Antibody Fv variants against urease subunit beta

Target, urease subunit beta from Blochmanniella pennsylvanica: MIPGEFYISHGNIELNVGRQQVLVTIINTGDRPIQIGSHFHFYEVNSALKFNRVITRGFRLNIPSGTAIRFEPGQFRTVELVKYAGACKIYGFCKAIMGKLD

Starting Fv, with heavy (HC) and light (LC) chains each numbered sequentially: VH: EVQLVESGAEVKKPGSSVKVSCKASGDIKTPLAFSWVRQAPGQGLEWMGGILAVDGKANYAQKFQGRVTITADESTSTAYMELSSLRSEDTAVYYCARVHPMVLPGIKNMTVMDVWGQGTTVTVSS VL: QSALTQPASVSGSLGQSVTISCTGSSSDVRKYEYISWYQQHPGKAPNLMIYDTTRASGVSNRFSGSKSGNTASLTISGLQAEDEADYYCSSDLGKVTLVFGGGTKLTVL

Predicted structure:
């Protein structure tokens, strides 16, 4: 009954993969487009973006590095976020034990 | 989970107005958006309009433009639909629904009506 | 004239499969690219079944959605008596603006 965790008999992972994800639903209440890059700390994005902000502490957009999402004025949209993993590169590599998987 | 509860059935005379409420309750973790959908006896579903509660901006189906007013009170998580100049053909069940943007593959979205109220019967008769 | 066209009725026997179509009126396939499906039993509110090609939470795997060109299809396999209902397709036209097809009555024989 473990919620989202697993134990392993090998080393140690641990676990995990380490990549936590969350969905967040957002409305841009501003009159201008707002662009958020893949590395930006989502908790700190422009306040004209309205959403459940507190759950986004430590998270960024789960999109390819170096890309961005543009939120048009009035846009109502759900995005996936992924937790930072220290110095780890996110996509595909944040499950490491550290900057190195495995 | 989110539930929507609408106000009770109404019997109205032609020429009057009706205002139906829709209260959202439960574990509300997202900005709320509502649609109003009606269904006359034996007929299909008709989308009337929708609203984003956070900014109060509403959009209306052309058929109802000028007769329907949709509002919301974010602090009470409640939406309202008022239909004026009632006629006998406005006799119908009026549903509210939560509108939610669902994630699709490829960082895409589509909007659906994922939670529905129980419906409010409005009867317009002399 | 409706922007989304559905057959008025379809029928199928218990245990068989049935498919309900929903065709956009515009040749611009992007205009009706994402279709959702709703089931409505008599006297009850509609219930979301499929969004695009994904089943909504709690929906039986006997229900599947597909699309080709400007036509979306809802397929119900292993028909059961409780599948007898009205089915509506819907499209999101942007800005919290939606549209319904005319609805399809499914009769289970």
């Amino acid at each position: 009954m473990i919620p989202g965790e697993f134990y392993i008999s090998h080393g140690n992972i641990e676990l995990n993969v380490g990549r936590q994800q969350v969905l967040v639903t957002i409305i841009n209440t501003g009159d201008r487009p707002i662009q958020i890059g893949s590395h930006f700390h989502f908790y700190e994005v422009n306040s004209a973006l309205k959403f459940n902000r507190v759950i986004t502490r430590g998270f960024r957009l789960n999109i390819p590095s170096g890309t961005a999402i543009r939120f048009e004025p009035g846009q109502f949209r759900t995005v996936e976020l992924v937790k930072y993993a220290g110095a780890c590169k996110i996509y595909g590599f944040c499950k490491a034990i550290m900057g190195k998987l495995d | 989970e989110v539930q929507l509860v609408e106000s009770g059935a109404e019997v109205k005379k032609p020429g009057s107005s009706v205002k139906v409420s829709c209260k959202a309750s439960g574990d509300i973790k997202t900005p709320l958006a509502f649609s109003w959908v009606r269904q006359a006896p034996g007929q299909g579903l008709e989308w009337m309009g929708g609203i984003l509660a956070v900014d109060g901006k509403a959009n209306y189906a052309q058929k109802f433009q000028g007769r329907v007013t949709i509002t919301a009170d974010e602090s009470t998580s409640t939406a309202y639909m008022e239909l004026s100049s009632l006629r006998s053909e406005d006799t119908a069940v009026y549903y509210c629904a939560r509108v939610h943007p669902m994630v699709l593959p490829g960082i895409k979205n589509m909007t659906v009506m994922d939670v529905w109220g129980q419906g409010t019967t409005v009867t317009v008769s002399s | 004239q409706s922007a989304l066209t559905q057959p008025a009725s379809v029928s199928g026997s218990l245990g068989q499969s049935v498919t309900i179509s929903c065709t956009g009126s515009s040749s611009d396939v992007r205009k009706y690219e994402y279709i959702s499906w709703y089931q409505q039993h008599p006297g009850k509110a509609p219930n979301l079944m499929i969004y695009d090609t994904t089943r909504a939470s709690g929906v039986s795997n006997r229900f599947s959605g597909s699309k080709s060109g400007n036509t979306a299809s809802l397929t119900i396999s292993g028909l059961q008596a409780e599948d007898e209902a009205d089915y509506y397709c819907s499209s999101d036209l942007g800005k919290v603006t939606l549209v319904f097809g005319g609805g399809t009555k499914l009769t289970v024989l």

All structures and binding effects here are computed, not measured, and may be mistaken.

1. HC K29→Y ranks about level with the starting design. Lysine and tyrosine at this CDR-H1 position both only graze target N52, so the aromatic ring seems to find nothing extra to hold. The edit is not kept.

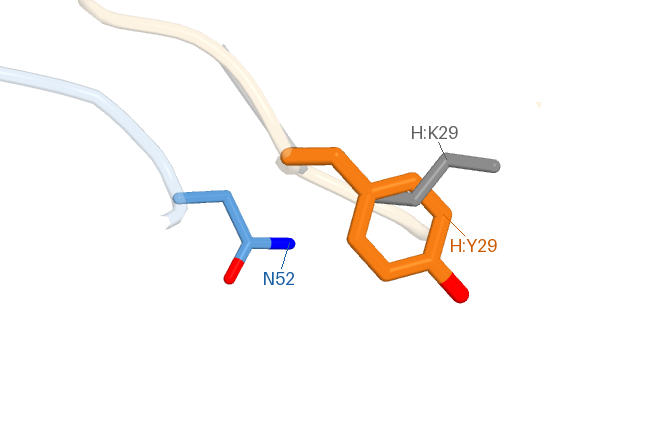
HC K29→Y beside target N52, with the old side chain in gray, the new one in orange and the target in blue. Each close-up shows one of several predicted models, with close polar atoms joined by dashes; the text counts only contacts that most of the models share.

2. HC V54→I with HC N109→F is predicted to bind far worse. Beforehand, HC V54 in CDR-H2 rests against target I27 and T29, while HC N109 in CDR-H3 lies against target R77 and hydrogen-bonds to the T78 backbone. The variant cannot be placed reliably, so its contacts are unknown. Phenylalanine cannot supply that hydrogen bond, and either larger side chain might crowd the interface, but the two effects are not separated. The start remains the best design so far.

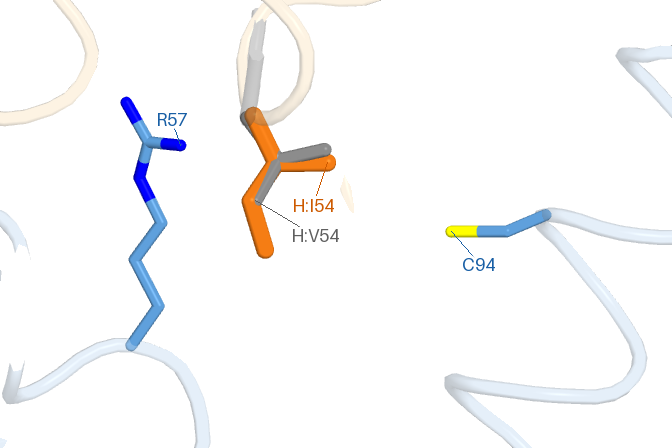
HC V54→I, with the old binder overlaid on the new pose and target R57 and C94 drawn.

3. The pair HC P31→Y and HC L52→T is predicted to be tolerated, with no clear gain. In CDR-H1, the tyrosine meets target K50 and F51, where proline meets T25 and I27. In CDR-H2, the smaller threonine keeps target I27 but loses F76, and nearby HC D55 picks up target T29. Gains and losses may cancel, and neither edit is carried forward.

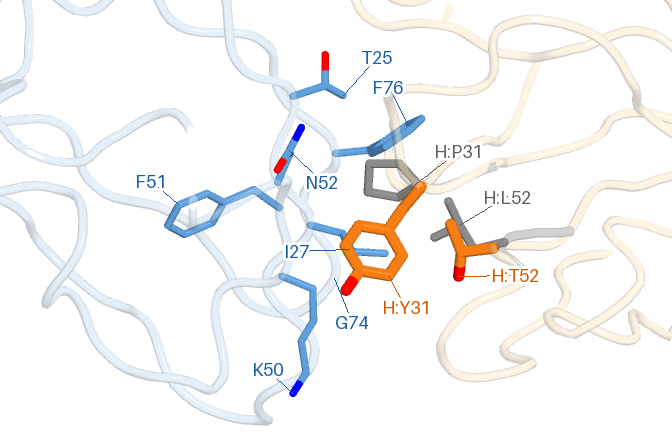
HC P31→Y and HC L52→T among target T25, I27, K50, F51 and F76.

4. Predicted affinity is higher with HC V103→L. Valine at this CDR-H3 position sits against target T78, whereas leucine reaches lightly across L23, T78 and E80. Elsewhere, HC P31 gains target F76 and HC I107 loses target I63. The longer nonpolar side chain may cover these strands better, although such light contacts explain the gain only partly. This becomes the best design so far.

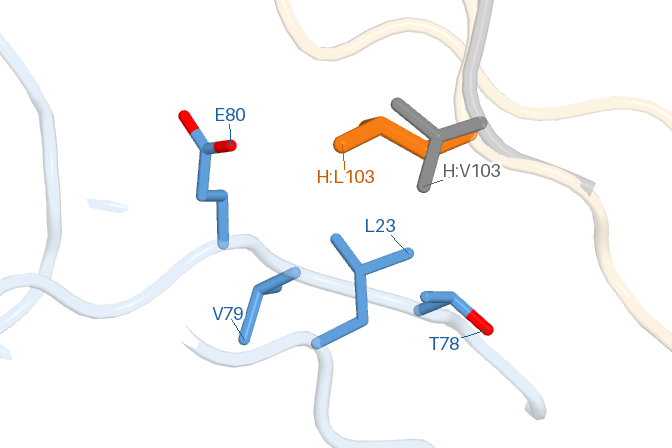
HC V103→L with target L23, T78, V79 and E80.

5. HC V54→E together with HC P101→S ranks far worse. Glutamate only brushes target I27 and T29, where valine fits closely. Serine in CDR-H3 keeps proline's contacts with target F76 and R77 and its backbone hydrogen bond to T78, but loses T25. HC H100 also loses target T25, and HC P31 loses F76. New contacts, including a salt bridge from HC K29 to target E14, do not compensate. A charge beside a nonpolar patch, a loop loosened by losing proline, or both could be responsible. Both edits are dropped.

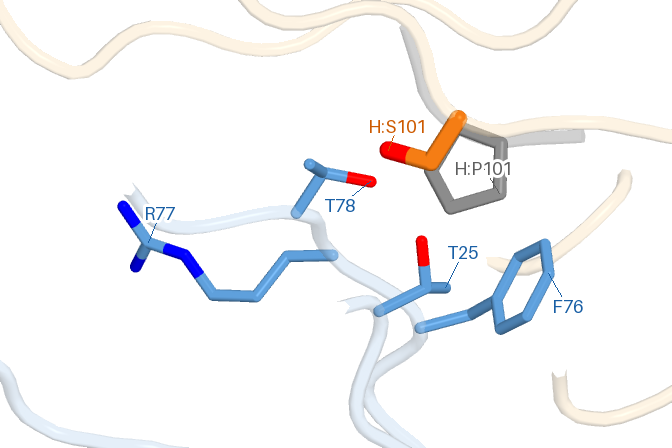
HC P101→S with target T25, F76, R77 and T78.

6. HC K29→S leaves predicted affinity about the same. Serine settles against target N52 and hydrogen-bonds to it, where lysine makes only glancing contact. However, HC T30 and P31 lose target T25, and HC P31 trades target F76 for F51, which may offset the new bond. Lysine stays.

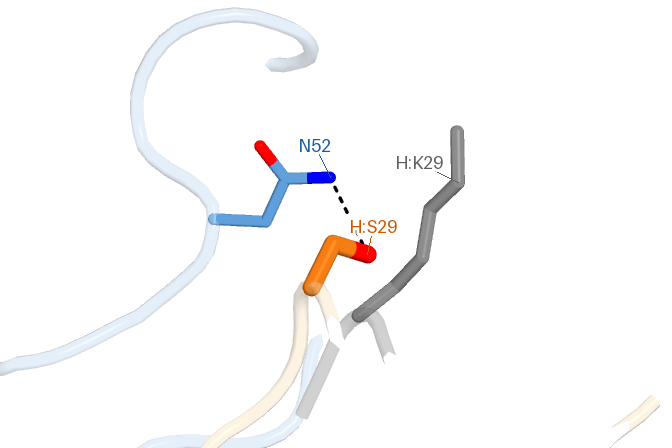
HC K29→S beside target N52.

7. HC L103→T is predicted to be strongly damaging. Threonine retains only a faint contact with target T78, without leucine's reach to L23 and E80. The change spreads: HC A33 and L52 lose target F76, HC V54 trades target I27 for K50, and HC N109 gains a hydrogen bond to the target F76 backbone. A short polar side chain here appears to let the binder shift off its hydrophobic contacts. Leucine is retained.

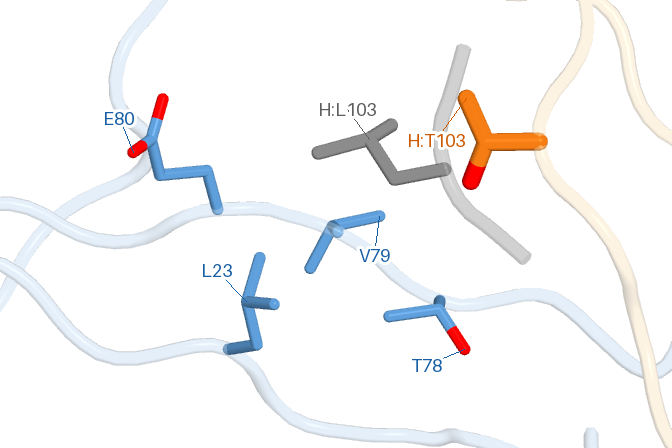
HC L103→T with target L23, T78, V79 and E80.

8. With HC D55→L and HC N109→S, the design is predicted to bind about as well as the best design so far. Aspartate in CDR-H2 has no stable partner, while leucine lies against target I27 and T29. Serine only skims target R77 and T78 and lacks asparagine's hydrogen bond to the T78 backbone. Better packing in one loop plausibly balances the loss in the other. The pair is not kept.

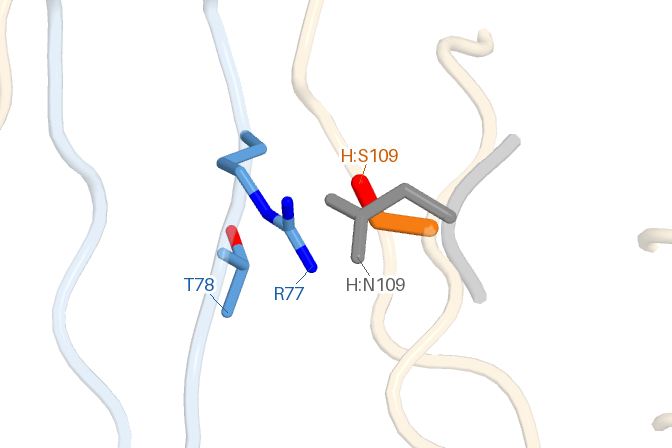
HC N109→S beside target R77 and T78.

9. Predicted affinity is much lower after HC K29→A and HC L103→N. Alanine gives up lysine's marginal contact with target N52. Asparagine hydrogen-bonds to the target T78 backbone in place of leucine's broader coverage. Meanwhile HC T30, L52 and V54 lose target T25, F76 and I27, respectively, despite new hydrogen bonds from HC N109. The resemblance to step 7 points to HC 103 as the likelier cause, though this step does not isolate it. Both edits are discarded.

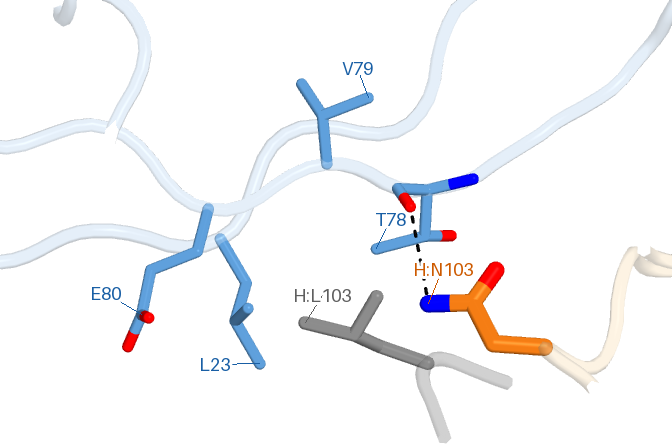
HC L103→N with target L23, T78, V79 and E80.

10. HC T30→Y combined with HC P101→Y is predicted to bind far more weakly. Both original residues touch target T25, and the proline also lies against target F76 and R77, with a backbone hydrogen bond to T78. No dependable binding position emerges for the variant. Two bulky rings may not fit so close to the target strands, but there are no contacts to confirm this. The step 4 design stands.

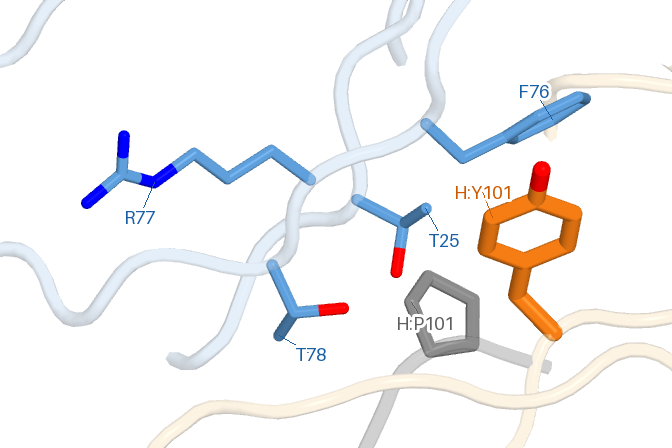
HC P101→Y with target T25, F76, R77 and T78.

11. HC T30→E, HC L52→I and HC I107→N together rank slightly better. Glutamate keeps threonine's contact with target T25 and adds a hydrogen bond to its backbone. Isoleucine at HC 52 touches both target I27 and F76, where leucine in the step 4 design engages only F76. Asparagine in CDR-H3 gives up target I69 but preserves the backbone hydrogen bond to R77. Nearby, HC K29 closes on target N52, and HC P31 exchanges target T25 and F76 for F51. The added bond and nonpolar contact may outweigh the losses, though no single edit can be credited. All three are carried forward.

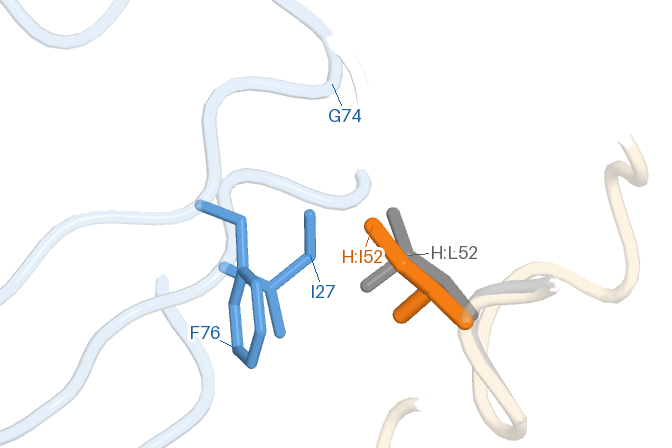
HC L52→I with target I27, G74 and F76.

12. HC D55→L with HC V99→L is predicted to be slightly advantageous. Aspartate hardly reaches target I27, whereas leucine at HC 55 covers I27, T29 and G74, an uncharged patch that should suit a nonpolar side chain. At HC 99 in CDR-H3, valine and leucine alike only graze target F76. The contacts suggest that HC 55 supplies the gain, consistent with step 8, but that edit is not tested alone. This is now the best design so far.

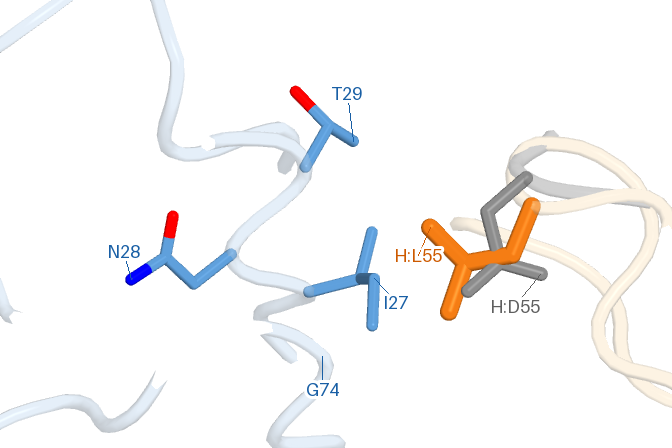
HC D55→L with target I27, N28, T29 and G74.

13. HC L55→M makes little difference to the ranking. Methionine keeps the contacts with target I27 and T29 but not G74, suggesting that nonpolar coverage of the first two matters more than the exact side-chain shape. Leucine stays.

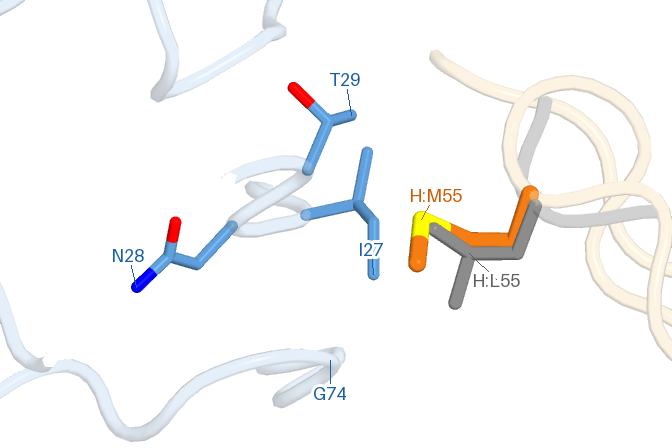
HC L55→M with target I27, N28, T29 and G74.

14. The variant with HC P31→R, HC L99→I and HC P101→L is predicted to bind much worse. Arginine keeps target I27 and K50 but loses F51, and isoleucine is as marginal against target F76 as the leucine it replaces. Leucine at HC 101 holds target F76, R77 and the backbone bond to T78, yet both it and HC H100 lose target T25, as in step 5. HC N107 also loses its backbone bond to target R77. This pattern suggests that HC P101 shapes CDR-H3, although the other edits may contribute. None is kept.

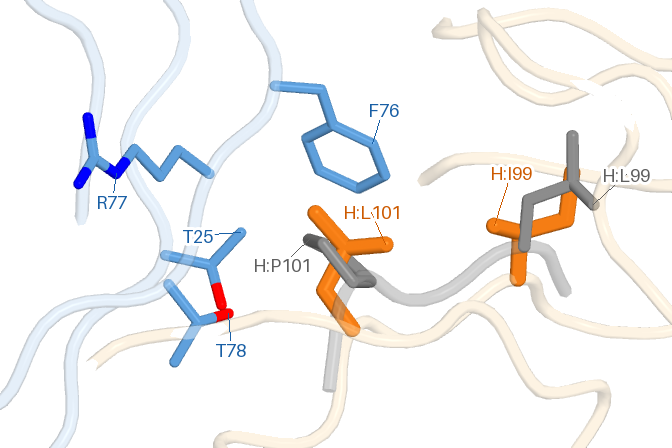
HC P101→L and HC L99→I with target T25, F76, R77 and T78.

The best design overall comes from step 12 and ranks far better than the start. It carries HC T30→E, L52→I, D55→L, V99→L, V103→L and I107→N, with LC unchanged, and its interface is modelled with confidence.

Final sequence: VH: EVQLVESGAEVKKPGSSVKVSCKASGDIKEPLAFSWVRQAPGQGLEWMGGIIAVLGKANYAQKFQGRVTITADESTSTAYMELSSLRSEDTAVYYCARLHPMLLPGNKNMTVMDVWGQGTTVTVSS VL: QSALTQPASVSGSLGQSVTISCTGSSSDVRKYEYISWYQQHPGKAPNLMIYDTTRASGVSNRFSGSKSGNTASLTISGLQAEDEADYYCSSDLGKVTLVFGGGTKLTVL

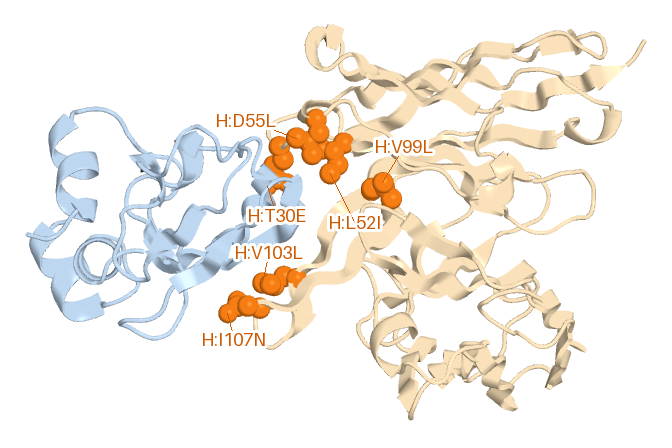
The whole final complex, with the target in pale blue, the binder in pale orange and side chains that differ from the start as orange spheres.

The predictions favor a binder whose HC loops cover the target strands around T25, I27 and F76 to E80. The clearest preference is for leucine at HC 103, over target T78 and E80, where valine ranks worse and threonine far worse. In the rest of CDR-H3, they favor proline at HC 101 and hydrogen bonds along the target strand, from the HC 101 backbone and HC N109 to T78 and from the HC 107 backbone to R77.

Nonpolar side chains at HC 33, 52, 54 and 55 cover target I27, T29 and F76, with leucine or methionine serving about equally at HC 55. In CDR-H1, HC E30 bonds to the target T25 backbone and HC P31 meets target I27, K50 and F51, while HC 29 accepts lysine, tyrosine or serine. HC 33 is untested, and most of the other preferences rest on combined edits, so they are less certain.

The predictions disfavor short polar residues at HC 103. Every variant that replaces HC P101 or V54 also ranks far worse, as do those with an aromatic ring at HC 30 or 109, though always alongside other edits. Extra hydrogen bonds or a salt bridge are not predicted to help when packing on target T25, I27 or F76 is lost with nothing comparable in its place.